How can a binder grip a mostly helical surface where greasy side chains lie among histidines and charged groups? It has to cover the hydrocarbon without leaving polar atoms buried and unpartnered. The target here is N-glycosidase R617 of Acanthamoeba polyphaga mimivirus, and the binder is a nanobody. All structures and binding effects below are computed predictions, not laboratory measurements.

Target sequence: METDKYVFFHGANKNQAGVHIFSQWFPVNFKEYLNGEEFAEYVSAEQYMMAHKALLFGDMFHFKKIMECSKQCKIKYLGRRVRNFNPTIWDKHKFDIVTEGNRLKFSQNPDLMKRLLETGNKTIVEASPSDKIWGIGLTAQQAVNIPENKWPGKNLLGKVLMKIREENQQ

Starting nanobody: DVQLVESGGGLVQPGGSLRLSCVASGFNLLFFPMGWVRQAPGKGLEWVSEIFFRGYTEYADSVKGRFAISRDNAKNTLYLQMNRLKPEDTAVYYCARGEIVGGGINYAGQGTQVTVSS

The predicted pose of the binder on its target:
Amino acid sequence: METDKYVFFHGANKNQAGVHIFSQWFPVNFKEYLNGEEFAEYVSAEQYMMAHKALLFGDMFHFKKIMECSKQCKIKYLGRRVRNFNPTIWDKHKFDIVTEGNRLKFSQNPDLMKRLLETGNKTIVEASPSDKIWGIGLTAQQAVNIPENKWPGKNLLGKVLMKIREENQQ
Amino acid sequence: DVQLVESGGGLVQPGGSLRLSCVASGFNLLFFPMGWVRQAPGKGLEWVSEIFFRGYTEYADSVKGRFAISRDNAKNTLYLQMNRLKPEDTAVYYCARGEIVGGGINYAGQGTQVTVSS
């Protein structure tokens, strides 16, 4: 759903406006390099996020399991099993981690970057009724009837996407 | 076997600098949270600093802006650059592996003495 002010997206299923590409679960390949060498190749921004959660806490077992998996629901499940998880440390770094994963996703896929830039200056919103951290905790239909300051979720994924859009605007 | 060997301690005047080193063997330090803890005479262990994958760092409030943690992956070595040293920084400094902020130290070295005194 797109209004004068907002681009709402939810889920990775193909839709009319092509906004499904903004989902962490959207199937897309991108590479990460460390010290000039290819470190890993990812199948989604979700895989990047969960892999880097495991790396942050030194959980090489779950890192390996996450990298062997291509199903997004199982990748999320494995991310919830990361050992030695410290929510304070994760909360401090999770925005930067998700930003870097999406930066790689969009910079390595010009068609996705074009669609992101086509959102102009509109607020990008993950309209997930079940996610109050990365989304707004509402459907798009609920959100358009409520002032933005009353939305229960932080929309961190929308903020990540708008940050990457700004970095790449002329 | 996992081993951590610290070096670089010594006697230094207030306001001086030291660089501590910790050589790791038996594992690749890139893939584990690594850090420094210290123990002043007659005191318990105090967390100083920690470095995570891709170089995310954390510092105790008492050392922020004065100490810098880093690593050299090719040498499997952890560093602590200590600047503007104060007498209260006097301690045995230990290199450690694990989730250190929560007290989950898996391994620690034998330590290196740092003495800040006129």

Numbering runs sequentially along each chain, and residues are the binder's unless assigned to the target.

Problem. Phe32 only grazes target Gly58. What does adding a hydroxyl, Phe32Tyr, do?

Solution. Predicted binding hardly changes, so the starting design stays. Tyr32 meets target Met60, while Glu99 and Val101 reach target Asn84 and Ile89, apparently to little benefit.

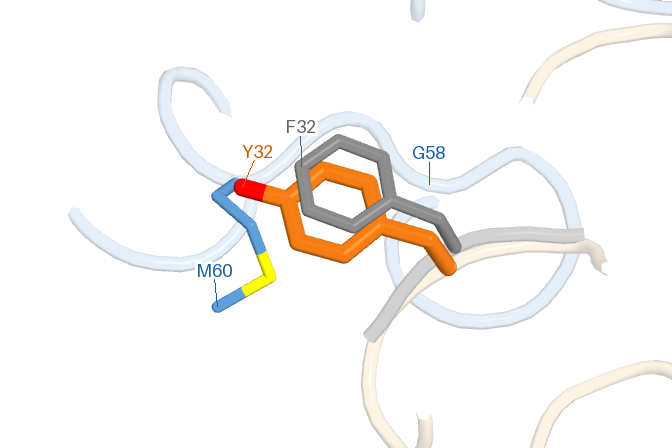
Phe32Tyr, with the old side chain gray, the new one orange, and target Gly58 and Met60 blue. Dashes in these pictures mark polar contacts in a single prediction; the description keeps to bonds found in a majority of the models.

Problem. Pro33 rests on target Phe57. Glu58 touches target Ile89, forms a salt bridge with target Lys92 and hydrogen-bonds to target His93. How does Pro33Tyr + Glu58Val fare?

Solution. This candidate is predicted to bind far more weakly and cannot be placed reliably. Crowding at 33 or the lost charge pair could be responsible.

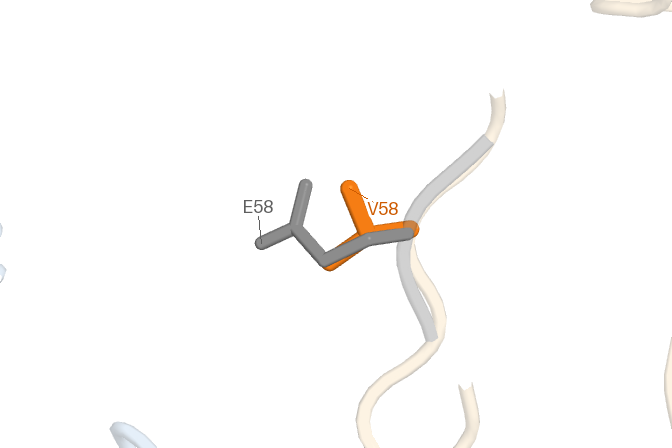
Glu58Val, with the old binder laid onto the new pose.

Problem. Phe32 and Pro33 adjoin target Gly58 and Phe57. What follows from Phe32Gly + Pro33Glu?

Solution. Much weaker binding is predicted, with no dependable bound structure. Both mutations may loosen the loop, and glutamate brings charge to an aromatic patch.

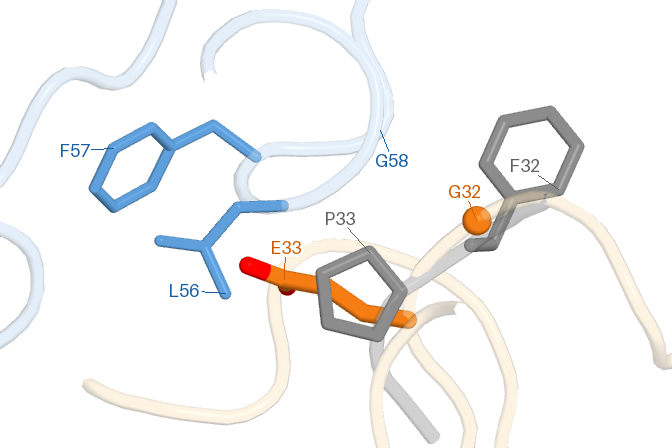
Phe32Gly + Pro33Glu beside target Leu56, Phe57 and Gly58.

Problem. Phe53 nestles among target Leu34, Phe39, His52 and Leu55, while Glu58 pairs with target Lys92. What about Phe53Trp + Glu58Tyr?

Solution. The nanobody is predicted to bind far more weakly, and its placement is uncertain. Tryptophan may overfill the pocket, and tyrosine cannot keep the salt bridge.

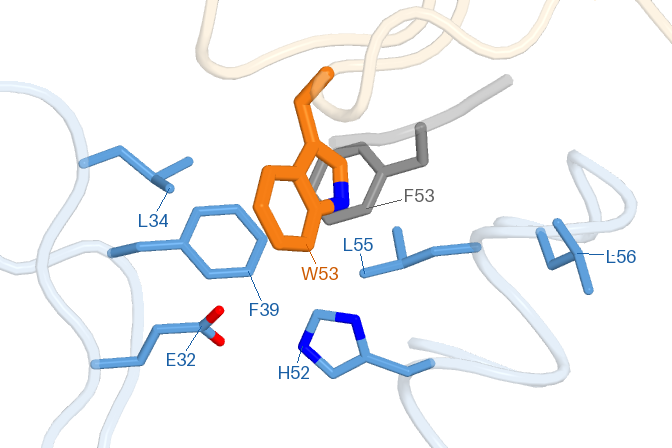
Phe53Trp among target Leu34, Phe39, His52 and Leu55.

Problem. Met34 has no lasting target contact, whereas Glu58 meets target Ile89, Lys92 and His93. What does Met34Ile + Glu58Tyr do?

Solution. Again the prediction is far weaker binding, without a trustworthy complex. Every candidate lacking Glu58 has suffered, which suggests its charge matters, though none changes it alone.

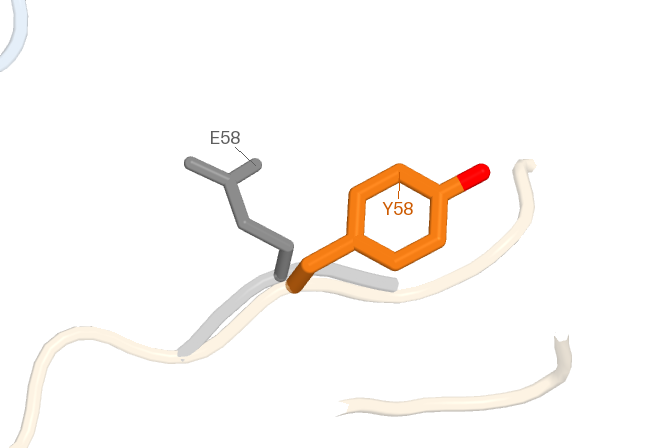
Glu58Tyr, with the old binder superimposed on the new pose.

Problem. Val101 has no steady partner on the target. Does Val101Arg matter?

Solution. It is predicted to bind about as tightly and is not kept. Arginine finds no partner either, and contacts gained elsewhere, including a hydrogen bond from Glu99 to target Asn84, may offset lost packing.

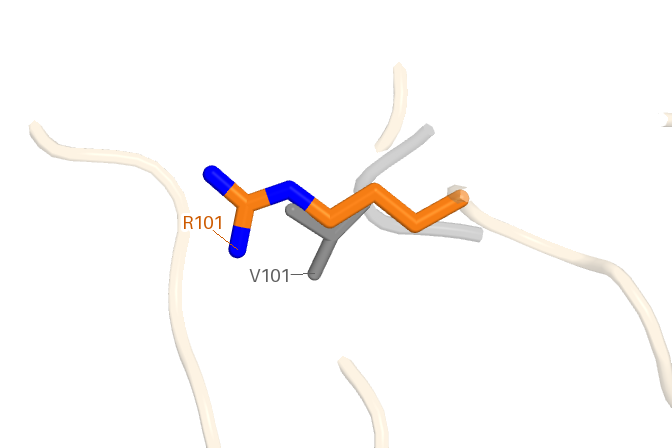
Val101Arg, with no target residue near enough to draw.

Problem. Phe32 brushes target Gly58, and Phe53 occupies the pocket by target Phe39. How does Phe32His + Phe53Leu compare?

Solution. The pair is predicted to bind much more weakly, with no reliable geometry. Position 53, having more contacts to lose, is the likelier cause.

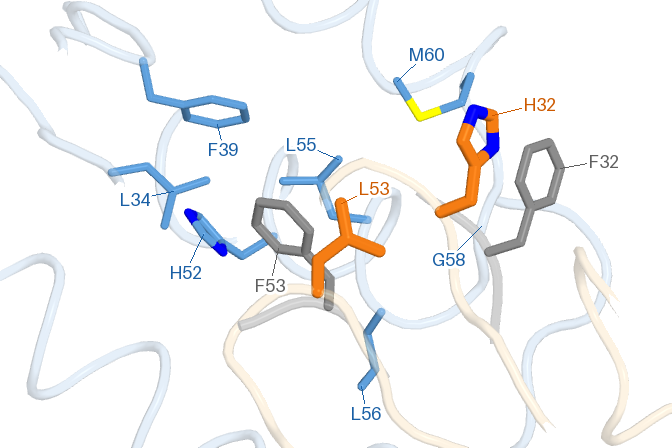
Phe32His + Phe53Leu near target Phe39, His52, Gly58 and Met60.

Problem. What happens with Phe53Leu alone, replacing the ring against target Leu34, Phe39, His52 and Leu55?

Solution. This suffices for far weaker predicted binding, and the docking is again uncertain. Leucine is also greasy, so the pocket probably needs phenylalanine's size and flat shape.

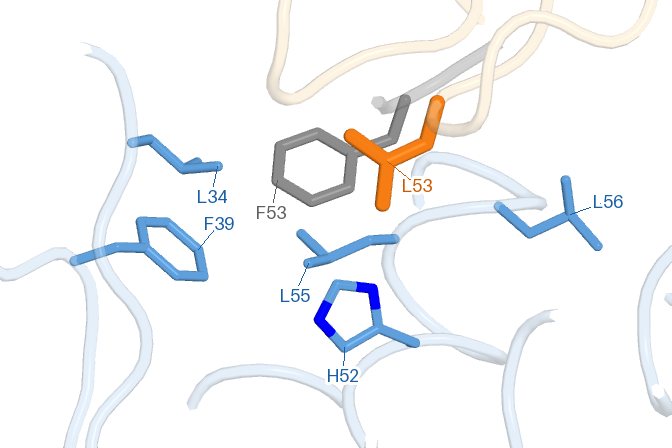
Phe53Leu among target Leu34, Phe39, His52 and Leu55.

Problem. Phe32 skims target Gly58, and Gly55 makes no stable contact. What comes of Phe32Tyr + Gly55Asn?

Solution. Predicted to bind more tightly, it becomes the best design so far. Tyr32 lightly touches target Gly58 and Met60, and Asn55 has no steady partner, so contacts do not explain the gain. Since Phe32Tyr alone was neutral, Asn55 probably contributes.

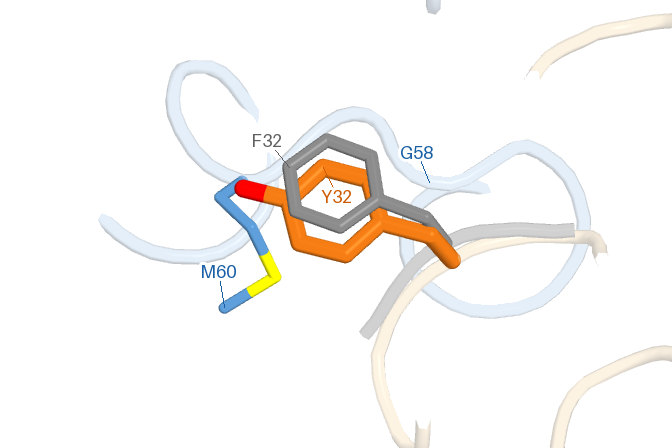
Phe32Tyr beside target Gly58 and Met60.

Problem. In this new background, Arg54 forms a salt bridge with target Glu32, and Tyr56 lies against target His93, Asp96 and Ile97. What does Arg54Val + Tyr56Ser do?

Solution. Predicted binding is far weaker, and no convincing complex emerges. Losing a charge pair and a broad aromatic contact together is a plausible cause.

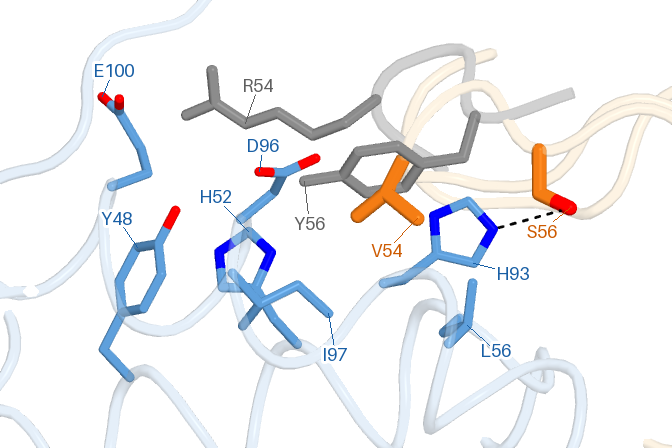
Arg54Val + Tyr56Ser near target His52, His93, Asp96 and Ile97.

Problem. Phe52 presses on target Leu56 and Ile89. How does Phe52Arg fare?

Solution. This candidate is predicted to bind far more tightly and is carried forward. Arg52 keeps both contacts and hydrogen-bonds to the backbone of target Leu56. Tyr56 gains packing on that leucine and a hydrogen bond to target Asp96, although Glu58 lets go of target Ile89 and His93. Arginine's hydrocarbon stem probably stands in for the ring while its tip adds a polar anchor.

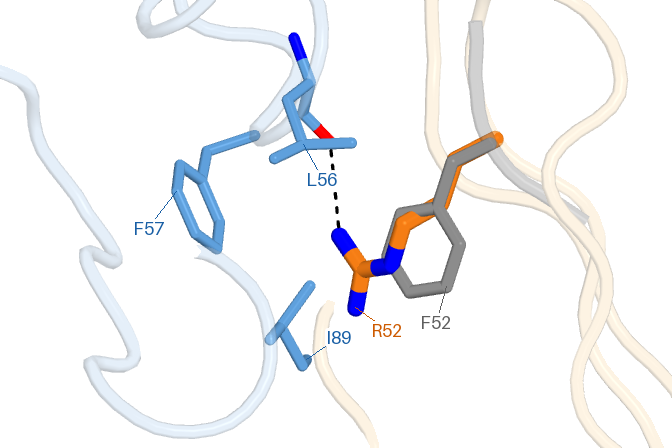
Phe52Arg beside target Leu56, Phe57 and Ile89.

Problem. Neither Gly102 nor Gly104 steadily touches the target. What about Gly102Gln + Gly104Lys?

Solution. Tighter binding is predicted, and both mutations join the best design so far. Gln102 just reaches target Asn86, Lys104 grazes target Asn84, and Phe31 gains target Leu55. Replacing glycines may steady the loop, though neither mutation is tested alone.

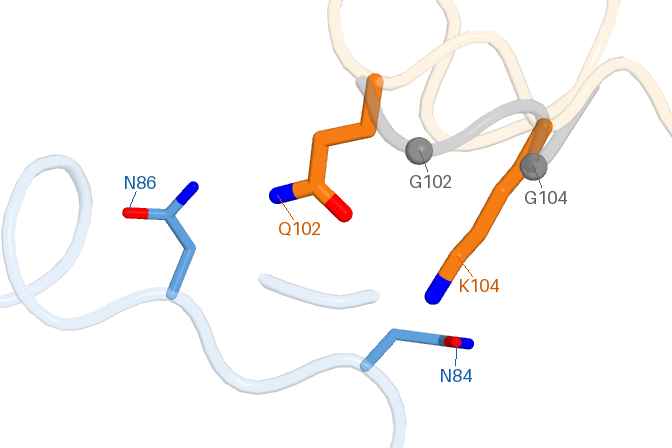
Gly102Gln + Gly104Lys with target Asn84 and Asn86.

Problem. Arg54 now only brushes target Glu32, Tyr48 and His52. What is the effect of Arg54Val?

Solution. The nanobody is predicted to bind more weakly, so arginine stays. Val54 grazes target Leu34 and Lys104 hydrogen-bonds to target Asn84, but Tyr56 loses its bond to target Asp96. Arginine may offer useful electrostatic attraction even without close contact.

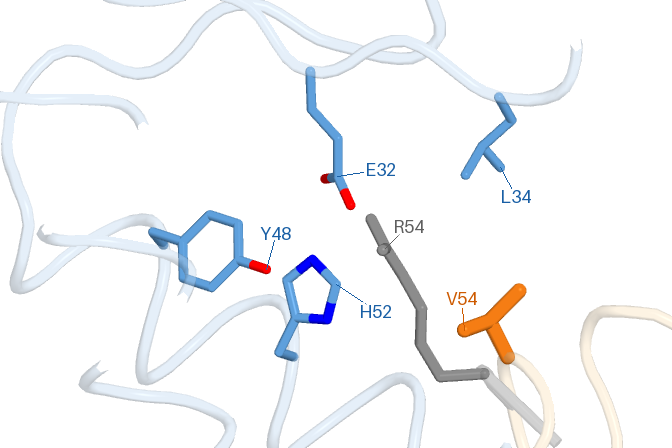
Arg54Val near target Glu32, Leu34, Tyr48 and His52.

Problem. Gln102 lightly touches target Asn86. What does Gln102Ser change?

Solution. Predicted binding is essentially level, and glutamine is retained. Serine has no steady contact and Phe31 leaves target Leu55, suggesting that neither lost contact contributes much.

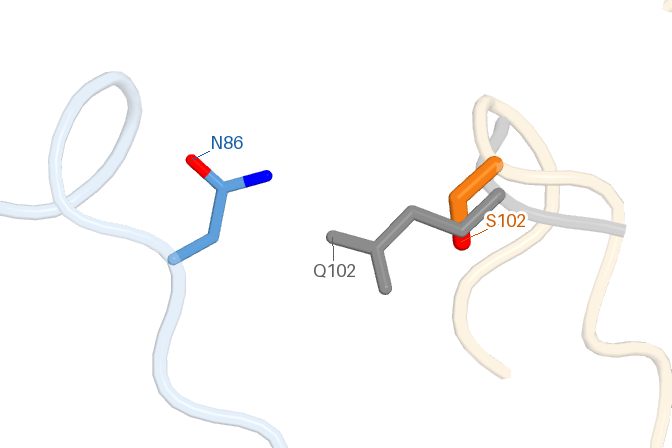
Gln102Ser beside target Asn86.

Problem. Pro33 sits against target Phe57 and Gly58. How does Pro33Met compare?

Solution. It is predicted to bind much more weakly. Met33 keeps only target Phe57. Although Glu58 regains target Ile89, Phe31 and Tyr32 lose target Leu55 and Met60. Proline's rigidity probably positions its neighbors.

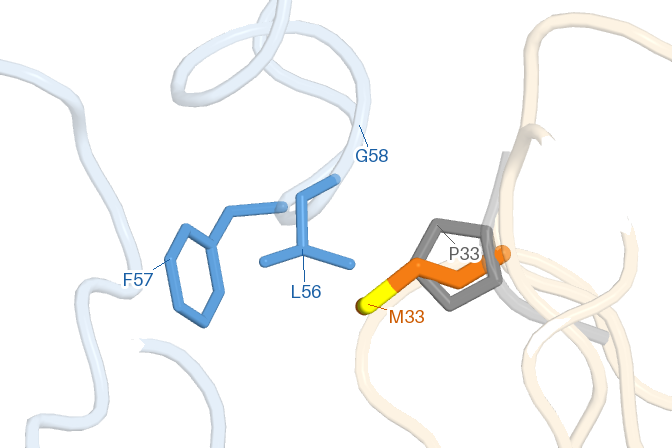
Pro33Met beside target Leu56, Phe57 and Gly58.

The best design overall carries Phe32Tyr + Phe52Arg + Gly55Asn + Gly102Gln + Gly104Lys. It is predicted to bind far more tightly than the start, with a confidently modelled interface.

Final sequence: DVQLVESGGGLVQPGGSLRLSCVASGFNLLFYPMGWVRQAPGKGLEWVSEIRFRNYTEYADSVKGRFAISRDNAKNTLYLQMNRLKPEDTAVYYCARGEIVQGKINYAGQGTQVTVSS

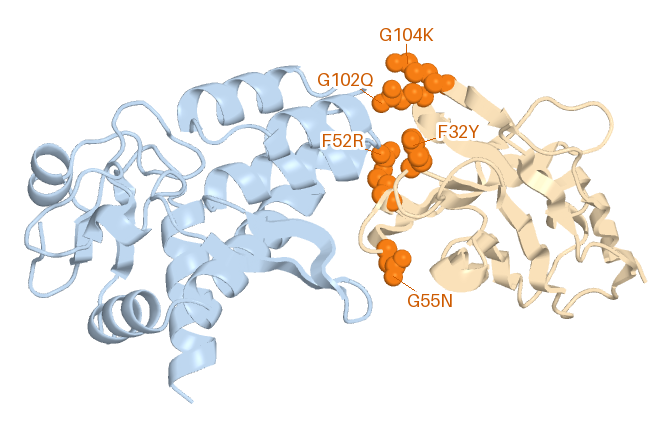
The final complex, with the target pale blue, the binder pale orange and mutated side chains as orange spheres.

What, then, does this target want? The predictions favor a closely fitted hydrophobic center: Phe53 among target Leu34, Phe39, His52 and Leu55, aromatic rings at 31 and 32 over target Met60, and rigid Pro33 against target Phe57.

Around that center they favor side chains that combine packing with polar bonds: Arg52 to the backbone of target Leu56, Tyr56 to target Asp96, and Glu58 to target Lys92. Arginine is worth keeping at 54, and polar replacements for glycine at 55, 102 and 104 appear helpful in the combinations tried.

The predictions argue against leucine at 53, methionine at 33 and valine at 54. Enlarging Phe53, shrinking Tyr56 or replacing Glu58 also looks risky, though that evidence comes only from paired mutations.